# Fitting a nanobody to an acidic surface on an ArsR-type protein

How does a binder get a grip on a surface where glutamates and glutamines are mixed with a few hydrophobic side chains? Polar groups are comfortable in water, so covering them costs energy unless the binder supplies new partners or buries enough nonpolar surface to compensate. That was the problem posed by this site, which spans helices, strands and loops of an HTH arsR-type domain-containing protein from Enterococcus.

Target sequence: MKNKIVDNNHDPVLQALQAVSDPIRLNILTCLLLDGEKRITSEKYNIVKSTLSHHIKLLKDALLIQEIKIGTAKTYVLNQEYIQQELPGLIELIRFRAGNTTK

Starting nanobody (VHH) sequence: EVQLVESGGGVVQPGGSLRLSCAASGFTFSFVNSYWYRQAAGIERELIASIGGNGFTVYVDSVKGRFTISRDNSENTMYLQMNSLRAEDTGLYYCAAFVFRRSSLFTNSAKEYWGQGTLVTVSS

Folding the sequences together gives this model.
């Protein structure tokens, strides 16, 4: 009987760190944390829609955000419980960065 | 075991108010993305209100200004205050929560948990 080979290189923490290692994705997370951004649009970040979709997919796959559909609009929310439990310090880092950039 | 239990449904006249409650066990609502859905007869269940882990709320246009979602972490209960009720608000109302559970060091899972629903009837 052939054993199934399972890819064990997946690490949720590593995946999350890779997902936040981009200026647009980090800004998306910051906006969701501070402003409760209901929509994420390509115009807000001056990028094409396919690039935005790629960023959103990376954040969703890393469990950092959740997509919800309300009415006809897609809206995104931060998975704060997950982040606080599995990525301690990330929320605090994002707040600290945002405080320094508002000077 | 995660469990959500709705209460507060009933029969009310148009223009009336109801407050729905969703009591949680097996997890705490603190920082958990939580939702109210409704389902009218013959229609797919629709998301009508959400409250994020950070406290921000989103509503479908048809309930904006009339419904208010809220959470009381000390009672581990989520609420939906429904004002100015209309006949089209009639339906089963479900609460839901998106809860993470760790199953191993390298495996996390996320699951949306649902209550069994509470019936709201708006009739004259």
């Amino acid at each position: 009987m052939k054993n199934k080979i399972v890819d064990n290189n997946h690490d949720p923490v590593l995946q999350a760190l890779q997902a936040v290692s981009d200026p647009i994705r980090l800004n998306i997370l910051t906006c969701l944390l501070l402003d409760g951004e209901k929509r994420i649009t390509s115009e807000k970040y001056n990028i094409v829609k396919s690039t935005l979709s790629h960023h959103i997919k990376l954040l969703k796959d890393a469990l950092l955000i959740q997509e919800i559909k309300i009415g006809t609009a897609k809206t995104y929310v931060l998975n704060q419980e997950y982040i606080q439990q599995e990525l301690p310090g990330l929320i605090e880092l994002i707040r600290f960065r945002a405080g320094n950039t508002t000077k | 075991e995660v469990q959500l239990v709705e209460s507060g449904g009933g029969v009310v006249q148009p223009g009336g108010s109801l407050r729905l409650s969703c009591a949680a066990s097996g997890f705490t609502f603190s920082f958990v993305n939580s939702y109210w859905y409704r389902q009218a007869a013959g229609i797919e269940r629709e998301l009508i209100a959400s409250i994020g882990g950070n406290g921000f709320t989103v509503y479908v246009d048809s309930v904006k200004g009339r419904f208010t979602i809220s959470r009381d972490n000390s009672e581990n209960t989520m609420y939906l205050q429904m004002n100015s009720l209309r006949a089209e608000d009639t339906g089963l109302y479900y609460c839901a929560a998106f809860v993470f559970r760790r199953s191993s060091l390298f495996t996390n899972s996320a699951k949306e948990y649902w209550g069994q629903g509470t019936l709201v009837t708006v009739s004259s």

All structures and outcomes here came from a structural model, so they are plausible predictions that have not been checked experimentally. Numbering is sequential along each chain and follows no antibody scheme. Each mutant was built on and compared with the reference, meaning the best design up to that point.

## Tyr35Ala + Phe100Leu

This mutant scored below the starting design. It trimmed aromatic side chains from CDR1 and CDR3, but neither design could be placed reliably on the target, so the loss could not be traced to a contact or to either replacement.

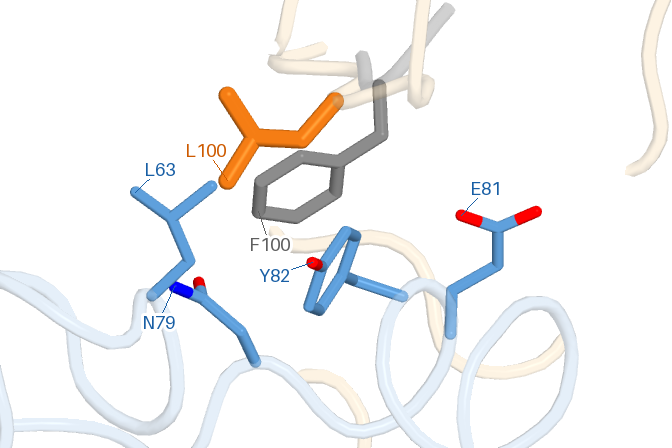
Phe100Leu near target Leu63, Asn79, Glu81 and Tyr82, with the old side chain in gray, the new one in orange and target residues in blue. Dashes in these pictures mark polar contacts in a single prediction; the text counts only contacts that most of the models share.

## Phe31Tyr + Phe56Arg

The calculation disfavored this pair. It added a hydroxyl in CDR1 and exchanged a CDR2 ring for a positive charge. The binding geometry remained uncertain, leaving no contacts to interpret.

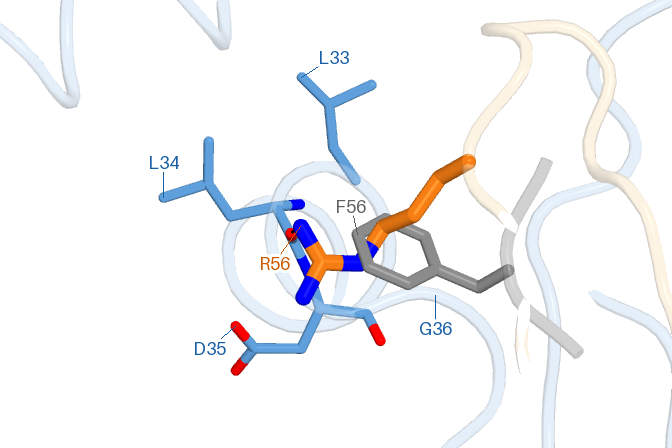
Phe56Arg with target Leu33, Leu34, Asp35 and Gly36.

## Tyr59Thr

Tyr59Thr was predicted to be damaging. A small, branched side chain replaced a CDR2 aromatic, but without a trustworthy complex before or after, the cause was unclear.

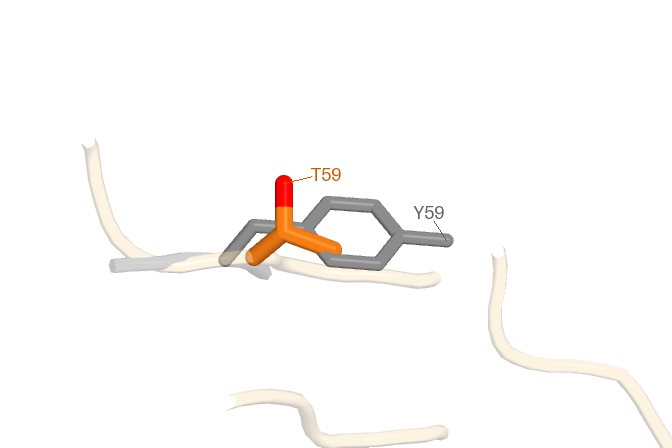
Tyr59Thr, with the old binder laid onto the new pose and no target residue close enough to draw.

## Phe56Arg

On its own, Phe56Arg scored below the starting design. Arginine can pair with acidic groups, yet adding one here did not give the nanobody a well-defined placement.

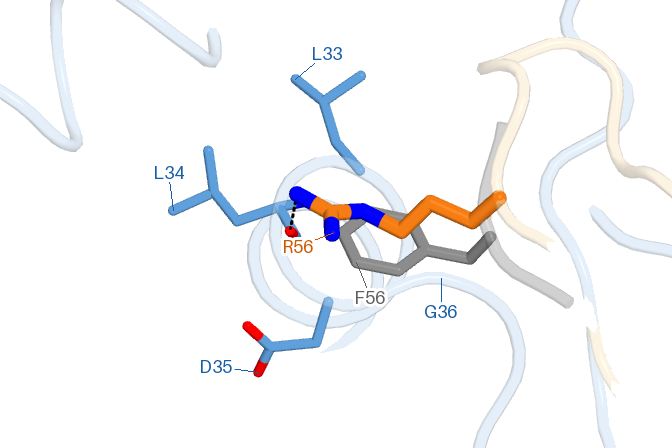
Phe56Arg beside the target stretch from Leu33 to Gly36.

## Gly52Phe

Gly52Phe was strongly favored by the calculation and became the reference. The model now settled on a binding geometry, in which the new CDR2 ring lay against target Glu37, Ile68 and Val77.

Target Ile68 and Val77 are hydrophobic strand residues, and glycine has no side chain with which to cover them. The phenyl ring probably supplied a nonpolar anchor that helped orient the rest of the nanobody.

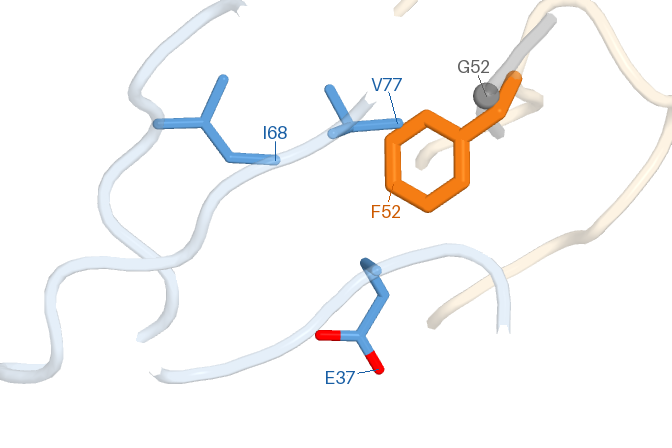
Gly52Phe with target Glu37, Ile68 and Val77.

## Arg102His

This mutant was expected to be a weaker binder than the new reference. In CDR3, Arg102 had formed a salt bridge with Glu86 on a target helix, whereas histidine only grazed that residue. Being shorter and mostly uncharged at neutral pH, histidine probably could not maintain the ion pair.

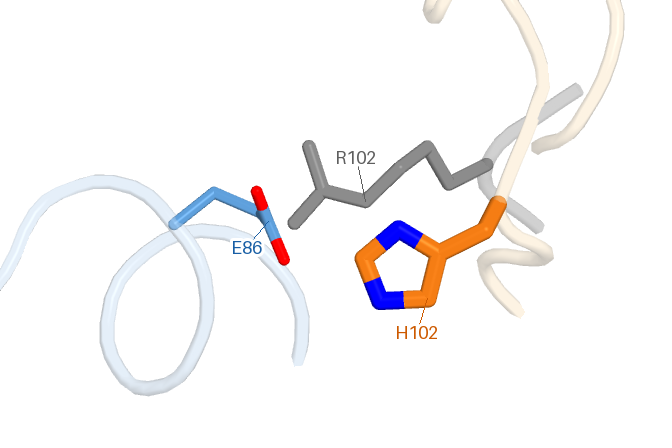
Arg102His opposite target Glu86.

## Phe56Arg + Ser109His

Together, these replacements were predicted to be advantageous, and both were carried forward. Binder Phe56 had rested against target Asp35 and Gly36, while arginine formed a salt bridge with the neighboring loop residue Glu37. At CDR3 position 109, serine and histidine alike made only marginal contact with target Leu63.

The salt bridge was the more obvious explanation, although neither replacement was tested alone in this background. Phe56Arg had been disfavored in the starting design, which suggested that the charge might be useful only once binder Phe52 had positioned the loop.

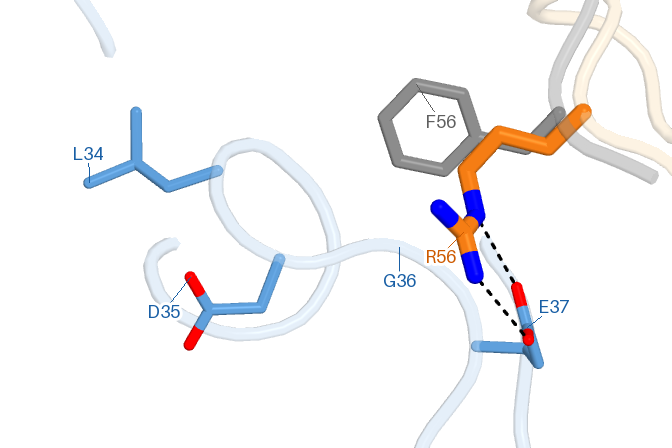
Phe56Arg with target Leu34, Asp35, Gly36 and Glu37.

## Gly53Thr + Phe98Leu

This mutant scored far below the reference. Binder Gly53 in CDR2 had just reached target Gln80, and Phe98 in CDR3 had lain against target Gln66 and Asn79. Afterward, the model could no longer place the nanobody with confidence. Crowding at the glycine, loss of the ring, or both could have been responsible.

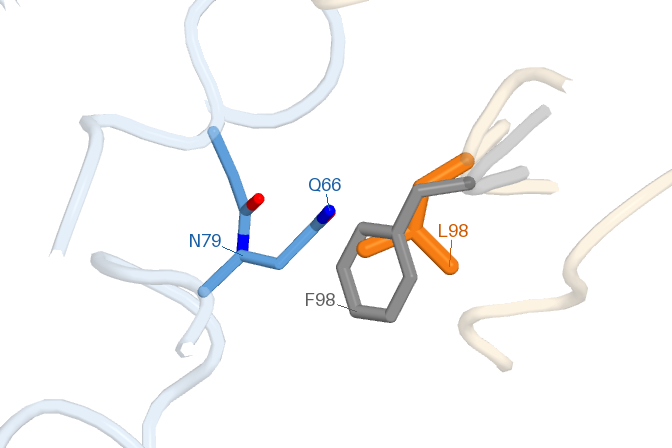
Phe98Leu with target Gln66 and Asn79.

## Arg102Tyr

Tyrosine at binder position 102 was disfavored by the calculation. It contacted target Glu86 and hydrogen-bonded to it, but the salt bridge was gone. Since histidine had also fallen short, the likely lesson was that reaching this glutamate was not enough and that positive charge mattered.

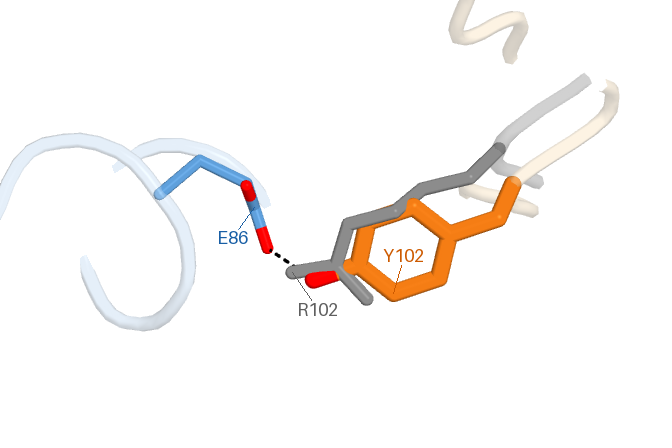
Arg102Tyr opposite target Glu86.

## Tyr35Leu

Tyr35Leu was predicted to be severely damaging. The CDR1 tyrosine had lain across target strand residues Gln66 and Ile68 and hydrogen-bonded to the glutamine, while leucine kept no consistent target contact.

Elsewhere, binder Asn33 lost its packing with target Val77. Binder Phe100 lost its packing with target Glu81 and Gln85, though it gained a backbone hydrogen bond to Glu81. Tyrosine seemed to suit this mixed patch because it offered both a long nonpolar face and a polar tip.

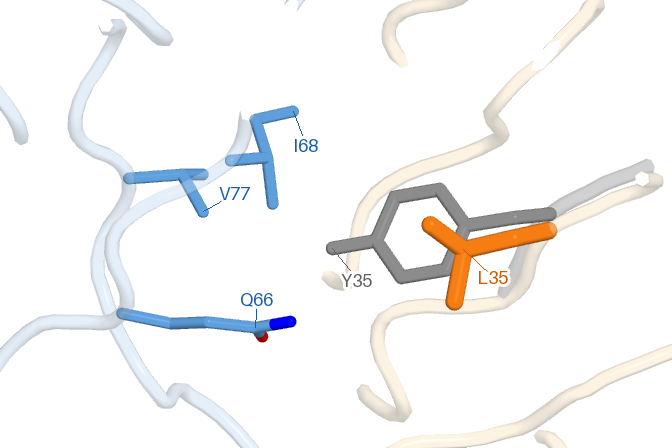
Tyr35Leu with target Gln66, Ile68 and Val77.

## Phe31Thr

The Phe31Thr mutant was expected to be a much weaker binder. In CDR1, Phe31 had nestled against target helix residues Gln80, Glu81 and Gln84, with a hydrogen bond between its backbone and that of Glu81. Threonine retained only a glancing contact with that glutamate.

Binder Val32, Asn33 and Asn54 also lost interactions with target Glu81, Val77 and Gln80, respectively, while binder Leu47 gained one with target Ile68. The ring probably helped seat the surrounding loops, which would explain how a side-chain replacement could cost backbone hydrogen bonds.

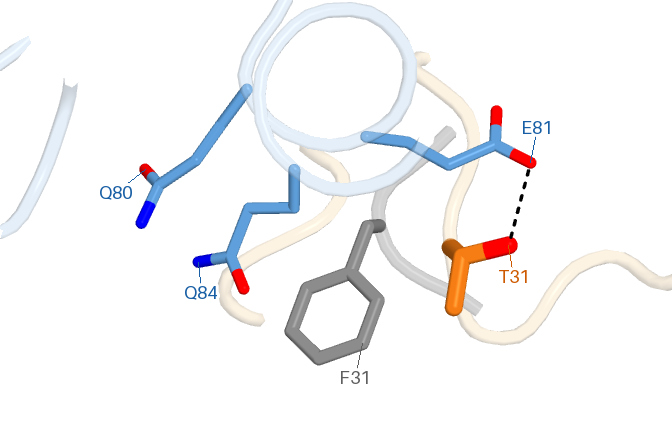
Phe31Thr with target Gln80, Glu81 and Gln84.

## Arg56Lys

Arg56Lys was predicted to be tolerated, scoring about level with the reference, which kept its arginine. Lysine preserved the salt bridge to target Glu37 and also lay against that residue. A flexible, positively charged side chain appeared to matter more here than arginine's particular shape.

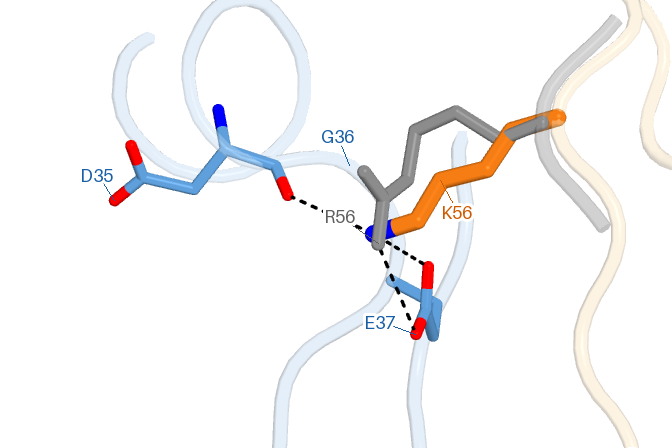
Arg56Lys with target Asp35, Gly36 and Glu37.

## Phe31Trp

The calculation strongly disfavored tryptophan at binder position 31. It touched the same target residues as phenylalanine, Gln80, Glu81 and Gln84, and kept the backbone hydrogen bond, so the contacts did not explain the result. Taken with the threonine mutant, it hinted at a narrow preference for size and shape.

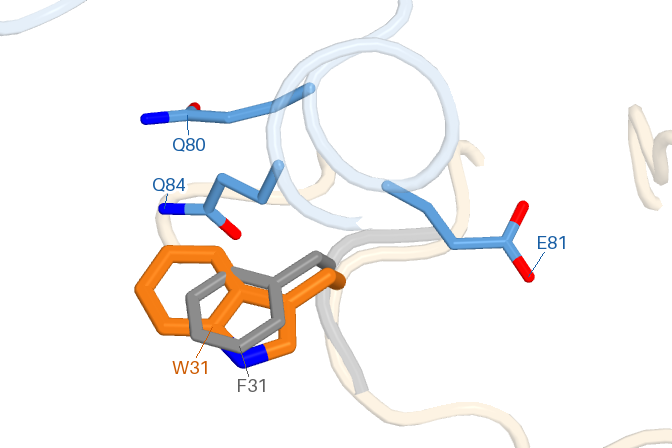
Phe31Trp with target Gln80, Glu81 and Gln84.

## Ala110Arg

Ala110Arg scored far below the reference. The small CDR3 alanine had sat against target Leu63, whereas arginine only brushed target Gln66 and Glu67, and the nanobody shifted on the surface.

Binder Arg56 gained contact with target Asp35, and binder Phe100 with target Leu63 and Gln66. However, binder Asn33 lost its hydrogen bond to target Gln66 and its contact with target Val77, and binder Tyr35 no longer rested against Gln66. The long side chain probably could not fit without disturbing CDR1, however appealing its charge looked for an acidic site.

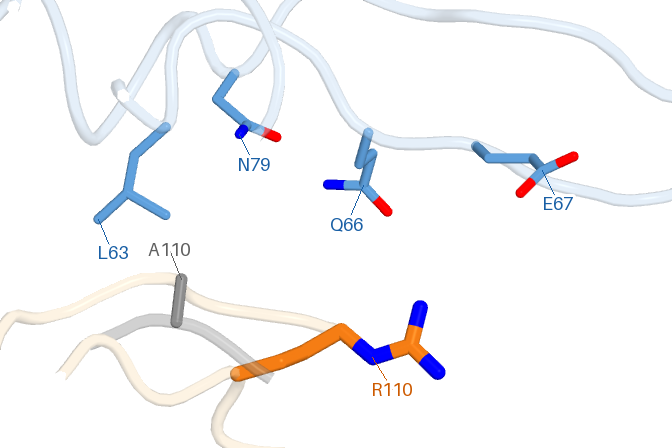
Ala110Arg with target Leu63, Gln66, Glu67 and Asn79.

## Tyr35Gly

Removing the side chain at binder position 35 was predicted to be damaging. Glycine made no persistent contact in place of tyrosine's interactions with target Gln66 and Ile68, again pointing to the value of the phenol group. The penalty was milder than with leucine, perhaps because that mutant had also disturbed contacts elsewhere.

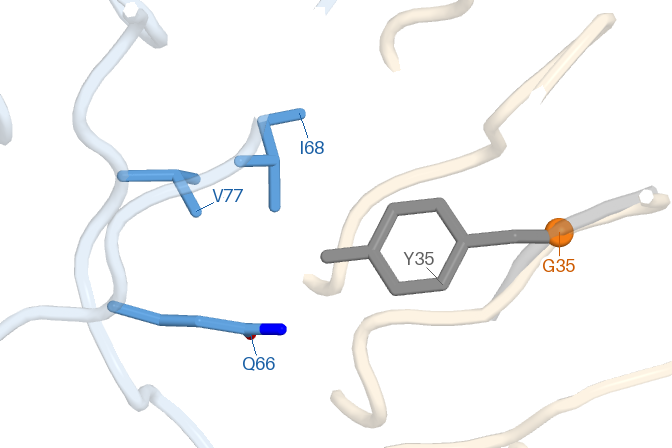
Tyr35Gly with target Gln66, Ile68 and Val77.

## Gly53Leu

With Gly53Leu, much weaker binding was expected. Glycine had made only light contact with target Gln80, yet leucine left the complex without a dependable geometry. The CDR2 loop may have needed either the empty space or glycine's backbone freedom. Either would fit the earlier Gly53Thr + Phe98Leu result, without showing that Phe98Leu was harmless.

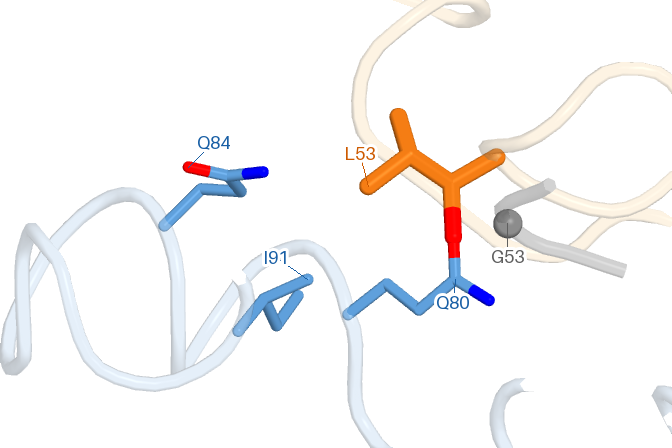
Gly53Leu with target Gln80, Gln84 and Ile91.

## Glu112Asn

Glu112Asn scored above the reference and was carried forward. Both the old and new CDR3 residues hydrogen-bonded to target Gln66, so the contacts alone did not account for the gain. One reasonable inference was that asparagine kept the bond while removing a negative charge from a binder facing an acidic surface.

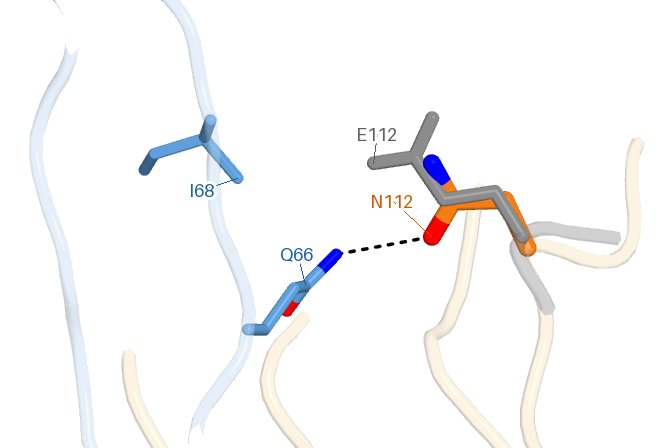
Glu112Asn with target Gln66 and Ile68.

## Phe31Gln + Asn54Asp

This pair was heavily disfavored by the calculation. In the reference, binder Phe31 had lain along target Gln80, Glu81 and Gln84, and binder Asn54 had made a backbone hydrogen bond to Gln80. The mutant had no reliable placement. Losing the ring was a plausible cause, given the other replacements at position 31, but the new negative charge in CDR2 could also have contributed.

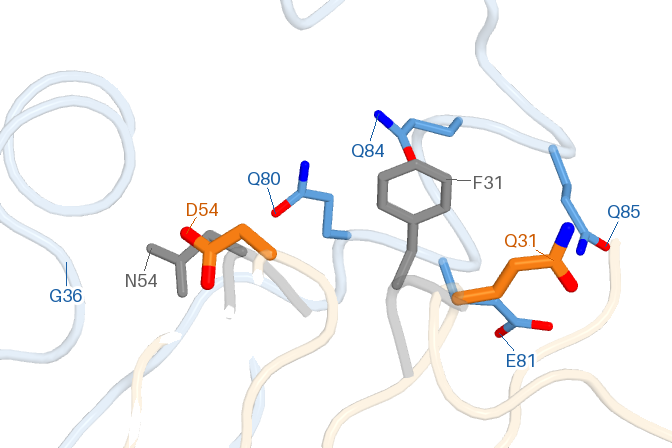
Phe31Gln + Asn54Asp laid onto the earlier design's pose, with target Gly36, Gln80, Glu81, Gln84 and Gln85.

## Phe100Leu

Phe100Leu was predicted to be highly damaging. The CDR3 ring had spanned target helix residues Glu81, Tyr82, Gln85 and Glu86, of which leucine reached only Tyr82 and Glu86. Binder Asn108 also lost its hydrogen bond to target Tyr82, while binder Leu47 gained contact with target Ile68. Leucine preserved the hydrophobic character but apparently lacked the broad, flat face needed to cover this helix.

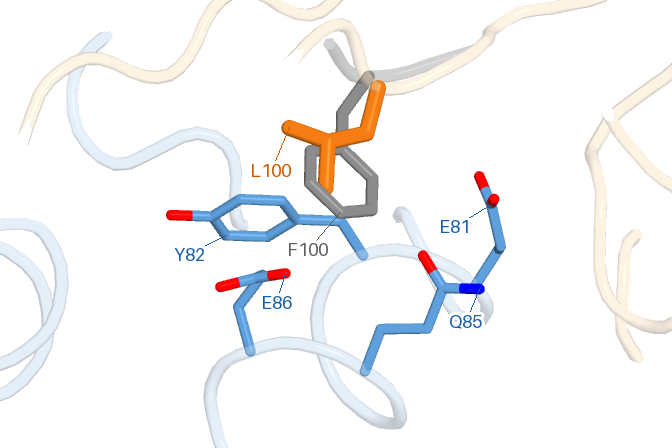
Phe100Leu with target Glu81, Tyr82, Gln85 and Glu86.

## Gly52Phe + Phe56Arg + Ser109His + Glu112Asn

The best design of the series carried these four replacements. It scored far above the starting nanobody, and its interface was predicted with confidence.

Final sequence: EVQLVESGGGVVQPGGSLRLSCAASGFTFSFVNSYWYRQAAGIERELIASIFGNGRTVYVDSVKGRFTISRDNSENTMYLQMNSLRAEDTGLYYCAAFVFRRSSLFTNHAKNYWGQGTLVTVSS

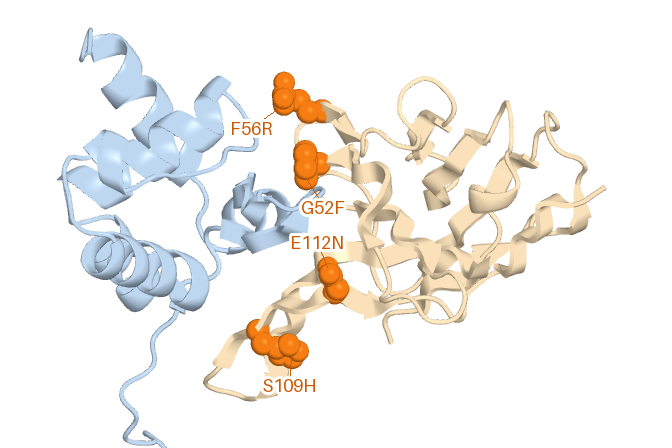
The whole final complex, with the target in pale blue, the binder in pale orange and the side chains that differ from the start as orange spheres.

## What the predictions favored against this target

Despite the site's polarity, the predictions favored an interface carried by aromatic side chains. On the target's strands, binder Phe52 covered Ile68 and Val77, while binder Tyr35 combined packing with a hydrogen bond to target Gln66. On the target helix running from Gln80 to Glu86, phenylalanine was preferred at binder positions 31 and 100, probably because even glutamate and glutamine offer methylene groups for a ring to rest on.

Charge was favored where it had a specific partner: arginine or lysine at binder position 56 for target Glu37, and arginine at binder position 102 for target Glu86. At binder position 112, neutral asparagine was preferred to glutamate beside target Gln66. Binder Asn33, Phe98 and Asn108 also took part in the modelled interface, but their individual contributions, like that of His109, were never isolated.

The calculation argued against shrinking the aromatics at binder positions 31, 35 and 100, enlarging Phe31 to tryptophan, or giving up the charge at 102. It also favored keeping Gly53 and Ala110 small, since a bulky replacement at either position unsettled the placement of the nanobody.